# Substitutions in a nanobody against ribosomal protein L18e

The nanobody covered a largely helical surface on 50S ribosomal protein L18e from the Asgard group of archaea. The patch ran along a helix near the start of the chain, through the turn after it and onto the next helix, mixing hydrophobic side chains with polar and basic ones. Every structure and binding outcome here was computed, and nothing was tested by experiment.

Target sequence: MIKPLKSTNPLKHDLLIKLWSTKRRSWRTVAKKLSKSKKESIRVNLSKINKLTKENDIIVVPGKILGDGNLDHKLTLAAFSFSETTRNKLLQNKIKILTIEELLESNPKGSKIKIIT

Starting nanobody: QVQLVESGGGVVQPGRSLRLSCAASGSDFDLYATGWYRQAPGKQRELVASIIIGLDSTNYADSVKGRFTISRDNSKNTMYLQMNSLKPEDTAVYYCYAVASGRGYSPYGNLYYYWGQGTQVTVSS

The predicted pose of the binder on its target:
């Protein structure tokens, strides 16, 4: 029985395979950006997301969402990771949050997703 | 269906090198990823190295980074793991694997893992 490796981000490997296998340009773009090395990994604050998005957008951050700033409109927000405090802030503000895998499962064609890096 | 056959294992002293090979055969599949897992006695199988085909992405376990190199020879349907500076903790059965779907099928939820029989690598004085 295979259990998670001690190596960094074992779930990332399986997710990259799933994203790439969709053959969809949007999900393959997410895979390319998520596959970057740790030094180049994507980290995005809520303030940047707020500036670049509109109500009801479907947002994918192929990296970590950091907690600086706030969102002043409702949207669907998916990321590889959220800090616990960021997750709690978003839930208190009634923002729909997902993992990238959860969004992929419900939207395998990647329709209308907006990728923020 | 995909069939995978590993070779190249053996007994070597610490600090030496080995090159593992994994030959893939079969028909009517699209290949998305290939790589190596290893399993030491009494331990769980762990990812060693992988390639996601087309993404130009390789992934290595931290314990082997800088020492092991994964590569493919598309003309021979063969994947390799070059293992340098071997340590006793690298002792394990090494399994190659592939992730594939049937040709022409949407892979959404229909990805399959295929495994070789494994090849033993033993690093000891």
């Amino acid at each position: 029985m295979i259990k998670p490796l001690k190596s960094t981000n074992p779930l990332k490997h399986d997710l990259l395979i799933k994203l790439w296998s969709t053959k969809r340009r949007s999900w393959r773009t997410v895979a390319k950006k998520l596959s970057k090395s740790k030094k180049e990994s994507i980290r995005v604050n809520l303030s940047k997301i707020n500036k670049l998005t509109k109500e009801n957008d479907i947002i994918v951050v192929p990296g970590k969402i950091l907690g600086d700033g706030n969102l002043d409109h409702k949207l669907t927000l998916a990321a590889f990771s959220f800090s616990e405090t960021t997750r709690n802030k978003l839930l208190q503000n009634k923002i729909k949050i997902l993992t990238i895998e959860e969004l992929l499962e419900s939207n395998p064609k990647g329709s209308k997703i907006k990728i923020i890096t | 269906q995909v069939q995978l056959v590993e070779s190249g294992g053996g007994v070597v002293q610490p600090g030496r090198s080995l090159r593992l090979s994994c030959a893939a055969s079969g028909s009517d599949f699209d290949l998305y990823a290939t790589g190596w897992y290893r399993q030491a006695p009494g331990k769980q199988r762990e990812l060693v190295a992988s390639i996601i085909i087309g993404l130009d992405s390789t992934n290595y376990a931290d314990s082997v980074k800088g020492r092991f190199t994964i590569s493919r020879d598309n003309s021979k349907n063969t994947m390799y793991l070059q293992m340098n500076s071997l340590k006793p903790e690298d002792t394990a059965v090494y399994y190659c694997y592939a992730v594939a779907s049937g040709r022409g099928y949407s892979p959404y939820g229909n990805l399959y893992y295929y495994w070789g029989q494994g090849t033993q690598v033993t690093v000891s004085s």

Residues are numbered sequentially along each chain, with no antibody numbering scheme. In the starting model, the binder's CDR2 lay against target L16, I17 and W20, while CDR1 and CDR3 met target I17, S21 and their neighbours. Binder S50 and Y97 hydrogen-bonded to target H13, and binder D30 formed a salt bridge with target K23. Each step modified the running best, initially this design, and was compared with it. All substitutions were in the binder.

Step 1. The substitution was R to K at position 103, in CDR3, where the arginine had no steady contact with the target. The variant's complex was predicted to be about as tight as that of the running best. The lysine made no steady contact either, as might be expected when one long, positive side chain replaces another away from the interface. The starting design was kept.

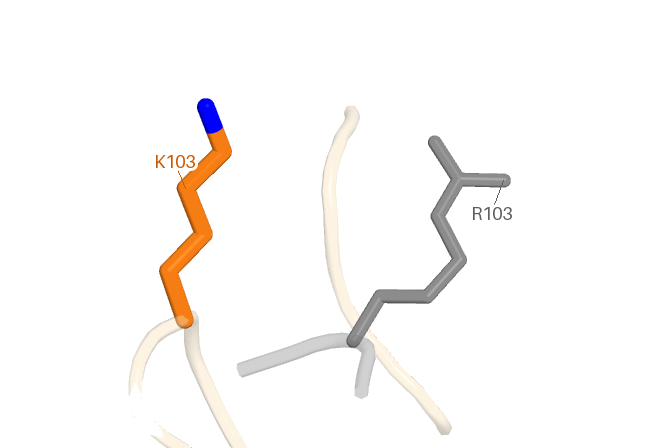
R to K at position 103, with the old binder laid onto the new pose, the old side chain gray and the new one orange; target residues, blue in these close-ups, are too distant to appear. The close-ups each come from a single predicted structure, whose polar contacts are dashed; the text goes by what most predictions agree on, which may be fewer bonds.

Step 2. This step combined Y to D at position 32, in CDR1, with P to I at position 107, in CDR3. The tyrosine had packed against target S21 and K23, and the proline against target S21 and T22. Against the running best, the pair was predicted to leave binding essentially unchanged. Binder D32 hydrogen-bonded to target S21 and formed a salt bridge with target K23, whereas I107 only grazed target P108. The pose shifted, and binder Y113 lost its hydrogen bond to target D14. The new polar contacts may have offset the losses. Neither substitution was kept.

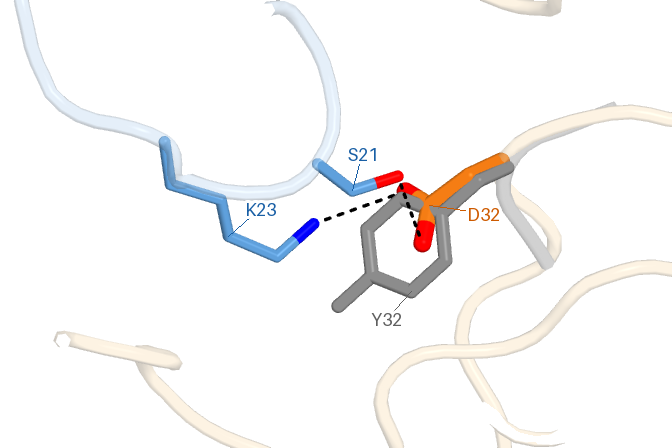
Y to D at position 32, beside target S21 and K23.

Step 3. Y to L at position 32 was tried alone, again removing the ring that lay on target S21 and K23. The variant was predicted to bind the target about as well. The leucine still packed against target S21 but no longer against K23. In a shifted pose, binder Y105 gained target R24, while binder P107 and L111 left target S21. An aromatic ring seemed unnecessary at position 32, and the running best stood.

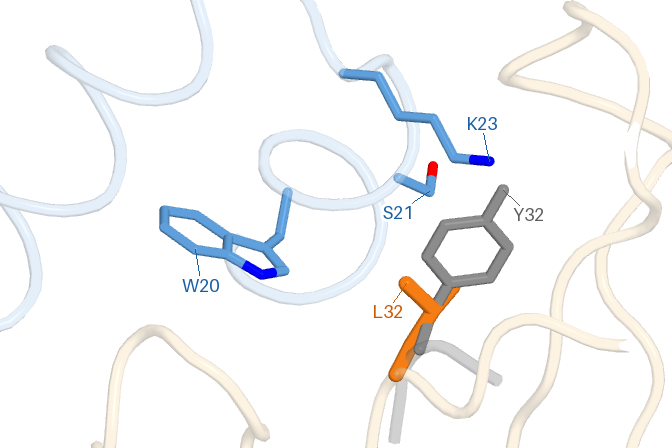
Y to L at position 32, with target W20, S21 and K23.

Step 4. The substitutions were Y to Q at position 32 and V to N at position 99, in CDR3. The tyrosine had rested on target S21 and K23, and the valine on target I17. With both in the binder, predicted affinity fell steeply. No reliable pose emerged, so new contacts could not be read. Since position 32 had tolerated other residues, the likelier cause was the asparagine, whose polar amide is a poor partner for an isoleucine, although this step did not isolate it. The variant was dropped.

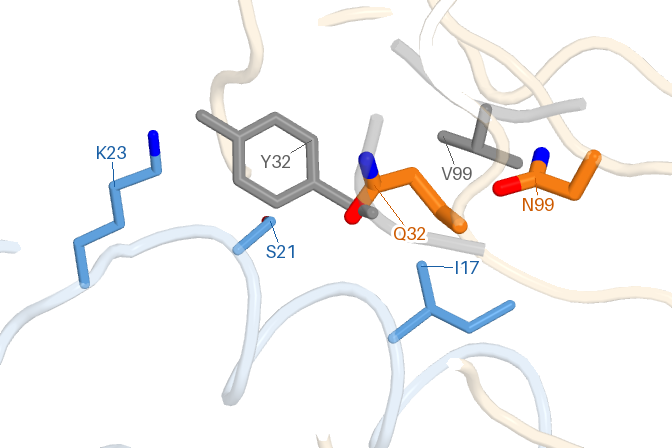
Y to Q at position 32 and V to N at position 99, with target I17, S21 and K23.

Step 5. L to D at position 31, in CDR1, came with D to G at position 56 and S to Y at position 57, both in CDR2. The leucine and aspartate had no steady target contact, and the serine only brushed target S35. The set was a predicted loss for binding. Binder D31 gained a salt bridge with target R28 and a backbone hydrogen bond to target W20, Y57 packed against target L16, and G56 made no steady contact. However, the pose moved, separating binder D30 from target K23 and binder Y32 from target S21 and K23. The new CDR1 contacts may not have repaid those lost. None of the substitutions was carried forward.

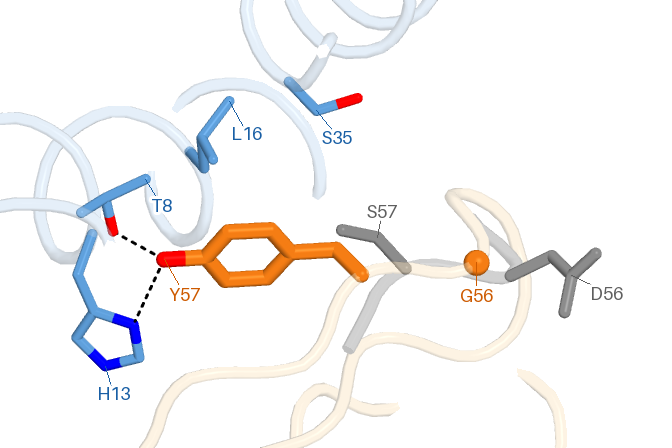
S to Y at position 57 and D to G at position 56, with target T8, H13, L16 and S35.

Step 6. Within CDR3, V to G at position 99 was paired with Y to H at position 108. The valine had packed against target I17, and the tyrosine had lightly touched target T22 and P108. The complex was predicted to be far weaker than that of the running best, and its pose was too uncertain to interpret. Glycine leaves no side chain to cover target I17 and makes the backbone more flexible. Together with step 4, this suggested a need for hydrophobic bulk at position 99, though the histidine may have contributed. The pair was discarded.

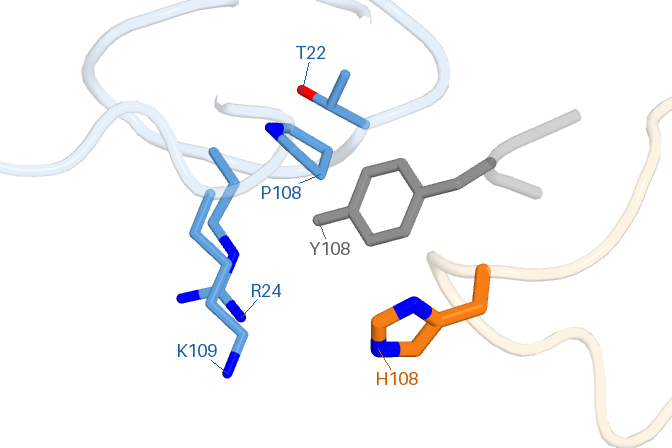
Y to H at position 108, with the variant laid onto the earlier design's pose near target T22, R24, P108 and K109.

Step 7. S to Y at position 57 returned, now with G to R at position 102, in CDR3. The serine had only skimmed target S35, and the glycine had no steady contact. Against the running best, the pair was predicted to make a better binder. Binder Y57 packed against target L16 and S35, while R102 made no steady contact. The pose shifted, and binder Y113 lost its hydrogen bond to target D14. A large ring can cover a leucine that serine cannot reach, which was a plausible source of the gain. Still, Y57 had also appeared in step 5, and an indirect effect of R102 could not be excluded. This variant became the running best.

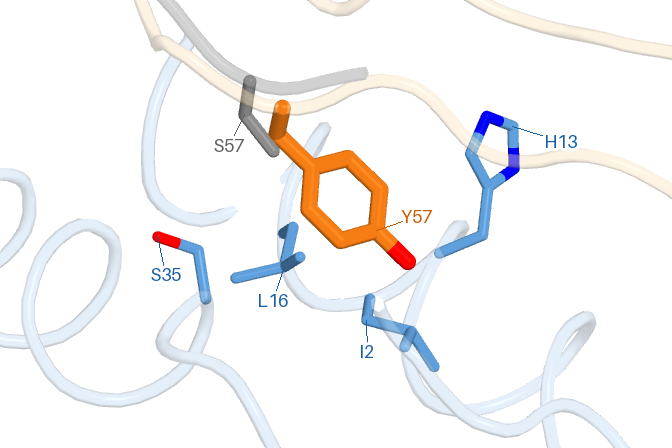
S to Y at position 57, with target I2, H13, L16 and S35.

Step 8. The substitutions were Y to Q at position 32 and Y to Q at position 57. The former tyrosine had packed against target S21 and K23, the latter against target L16 and S35. The variant was predicted to bind about as well. Binder Q32 kept only a slight contact with target S21, and Q57 gave up target L16 but hydrogen-bonded to S35. As the pose shifted, binder D30 lost its salt bridge and binder P107 left target T22. The new hydrogen bond may have compensated, though the contacts did not fully explain the result. Tolerance of Q32 here cast further suspicion on N99 in step 4. Both tyrosines were retained.

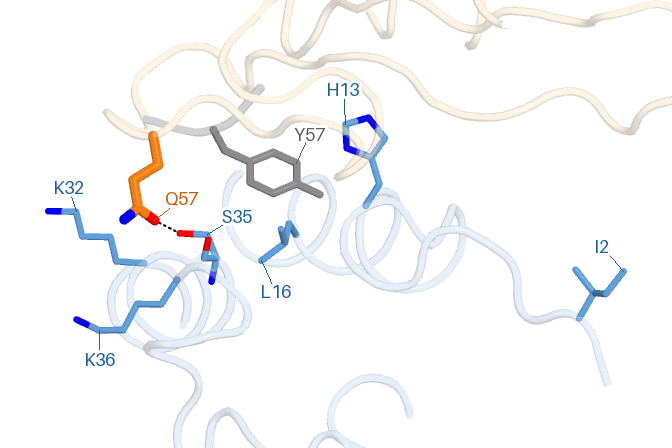
Y to Q at position 57, among target H13, L16, K32 and S35.

Step 9. This step combined Y to W at position 32, I to P at position 52, in CDR2, and P to G at position 107. The tyrosine had touched target S21 and K23, the isoleucine L16, I17 and W20, and the proline S21 and T22. With these in the binder, predicted affinity dropped sharply. Binder W32 added target W20 to its contacts, and G107 made a backbone-to-backbone hydrogen bond with target S21, but P52 touched only target H13. The shifted pose brought gains elsewhere while costing the binder's D30 salt bridge and its L111 contact with target S21. Withdrawal of residue 52 from the hydrophobic patch was a likely cause, and proline may also have strained CDR2. The variant was set aside.

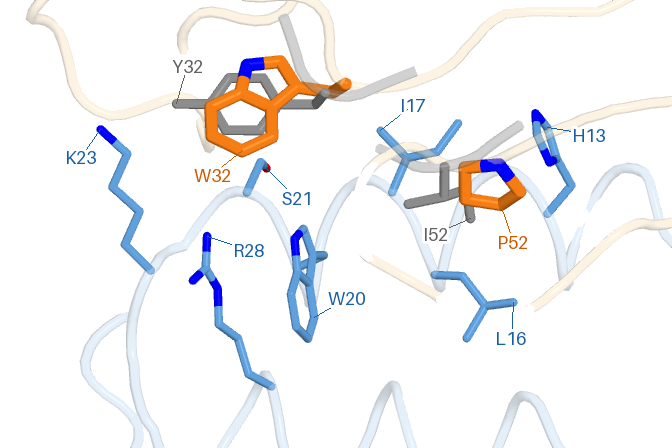
Y to W at position 32 and I to P at position 52, with target H13, L16, I17, W20, S21 and K23.

Step 10. P to G at position 107 was made alone, removing the proline that lay on target S21 and T22. It was a predicted gain for binding. The glycine again bonded backbone to backbone with target S21. In the shifted pose, backbone hydrogen bonds also linked binder Y105 to target K23 and binder Y108 to target S21, and binder L55 packed against target A31. Unlike proline, glycine has a backbone NH and great conformational freedom, which probably let CDR3 fit the end of the helix. Isoleucine in step 2 had offered the NH without that freedom. The result also pointed to W32, P52 or both as the problem in step 9. G107 joined the running best.

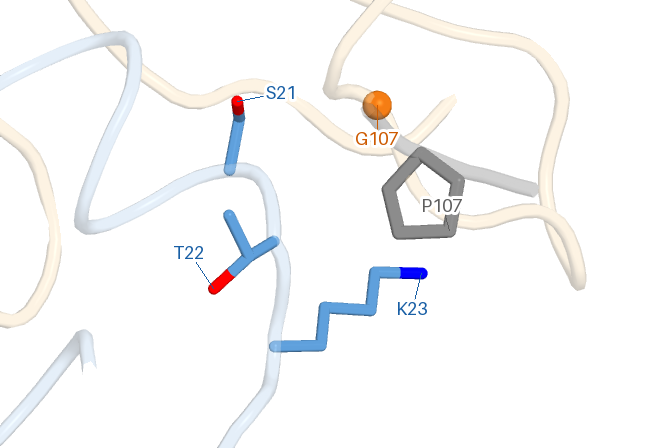
P to G at position 107, beside target S21, T22 and K23.

Step 11. Within CDR3, R to S at position 103 accompanied Y to R at position 105. The arginine had no steady contact, and the tyrosine had a backbone hydrogen bond to target K23. The complex was predicted to be about as tight as that of the running best. Binder S103 remained out of steady contact, and R105 only grazed target K23. Binder Y57 gained target H13 and binder S106 gained target T22, while binder Y97 lost its hydrogen bond to H13. These changes may have balanced out. Neither substitution was adopted.

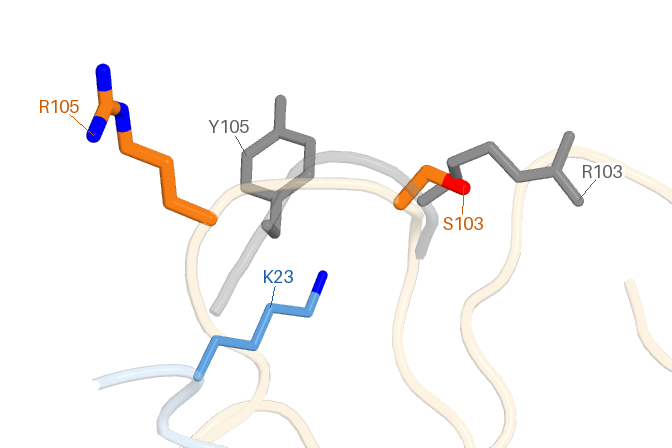
Y to R at position 105 and R to S at position 103, with target K23.

Step 12. CDR2 received I to P at position 52, L to N at position 55 and Y to Q at position 57. The isoleucine had packed against target L16, I17 and W20, the leucine against L16, W20, A31, K32 and S35, and the tyrosine against L16 and S35. Against the running best, the set was predicted to make a much poorer binder. No dependable pose was found. Q57 had been tolerated in step 8, so P52 and N55 were the stronger suspects, and together the substitutions probably stripped the hydrophobic cover from target L16 and W20. All were dropped.

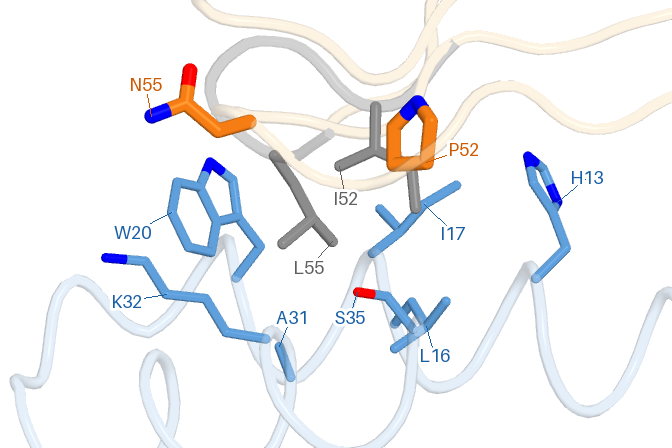
L to N at position 55 and I to P at position 52, with the variant laid onto the earlier design's pose near target L16, I17, W20, A31 and K32.

Step 13. The substitutions were I to W at position 52, I to V at position 53 and G to Y at position 104. Binder I52 had packed against target L16, I17 and W20, I53 had a backbone hydrogen bond to target W20, and G104, in CDR3, had no steady contact. The variant was predicted to bind the target far worse, and it could not be placed with confidence. Tryptophan may have been too large for the space that isoleucine filled, although losing the glycine could also have disturbed CDR3. The running best stood.

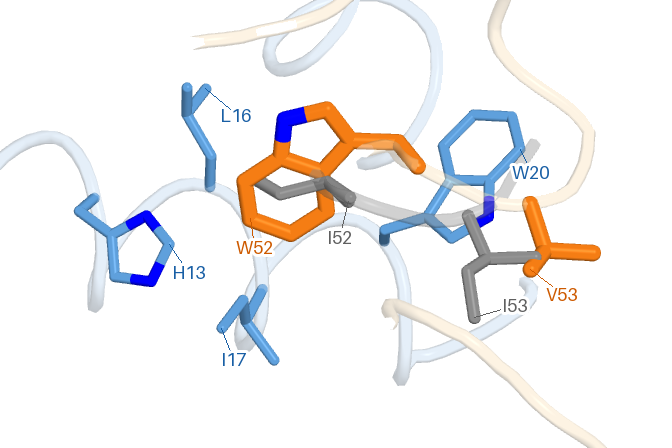
I to W at position 52 and I to V at position 53, with target H13, L16, I17 and W20.

Step 14. L to I at position 31 came with G to A at position 54, in CDR2, and Y to P at position 108. The leucine had no steady contact, and the glycine barely reached target W20. The tyrosine had packed against target K18, T22, L104, E105 and P108, with a backbone hydrogen bond to S21. With these in the binder, predicted affinity rose. Binder I31 made no steady contact, A54 packed against target W20, and the new proline kept target K18 and L104. Binder Y32 moved from target K23 to W20, binder I52 and Y57 gained target H13, and binder I52 and I53 lost their contacts with W20. The added methyl on the target's tryptophan and a stiffer CDR3 were both plausible reasons, but neither was isolated. The whole set entered the running best.

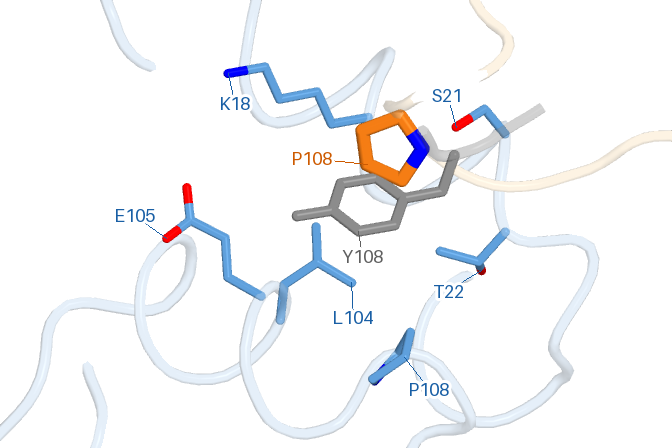
Y to P at binder position 108, with target K18, S21, T22, L104, E105 and P108.

Step 15. A to R at position 33, in CDR1, was paired with Y to V at position 105. The alanine had packed against target I17, and the tyrosine had a backbone hydrogen bond to target K23. The pair was a large predicted loss for binding. Binder R33 packed against target H13 and I17 and formed a salt bridge with D14, while V105 kept the backbone bond. The pose shifted, bringing binder Y32 onto target I17 but breaking the packing of binder S50 on target H13 and of binder N59 on target P10. Since position 105 had tolerated a change in step 11, the likelier cause was a long, charged side chain crowding the site beside target I17. The pair was not kept.

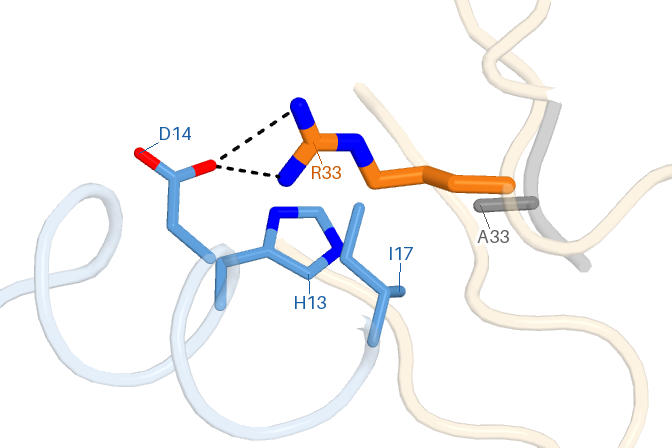
A to R at position 33, with target H13, D14 and I17.

The best design overall came from step 14. It carried I31, A54, Y57, R102, G107 and P108, had a confidently modelled interface, and was predicted to bind far better than the start.

Final nanobody: QVQLVESGGGVVQPGRSLRLSCAASGSDFDIYATGWYRQAPGKQRELVASIIIALDYTNYADSVKGRFTISRDNSKNTMYLQMNSLKPEDTAVYYCYAVASRRGYSGPGNLYYYWGQGTQVTVSS

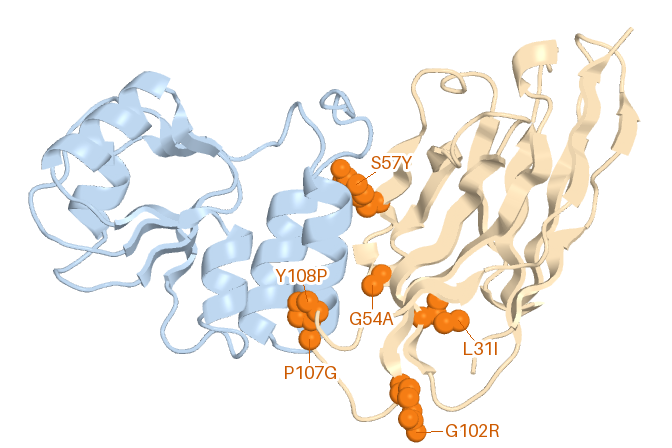
The whole final complex, with the target pale blue, the binder pale orange and the side chains that differ from the start as orange spheres.

For this target, the predictions favored closely fitted hydrophobic cover over L16, I17 and W20. In the binder, that meant isoleucine at 52, leucine at 55, valine at 99 and small alanines at 33 and 54, although the evidence for each came from combined substitutions. Position 57 suited a side chain long enough to lie against target S35, either tyrosine or glutamine. The clearest single preference was glycine at 107, which allowed backbone hydrogen bonding to target S21, and proline at 108 fitted beside it against target K18 and L104. Binder S50 and D30 supplied polar contacts to target H13 and K23, while positions 32 and 103 accepted varied side chains.

The predictions disfavored variants with proline or tryptophan at 52, asparagine at 55, asparagine or glycine at 99, or arginine at 33. A new salt bridge never coincided with better predicted binding, so the models argued against giving up the fit around target L16, I17 and W20 to gain one.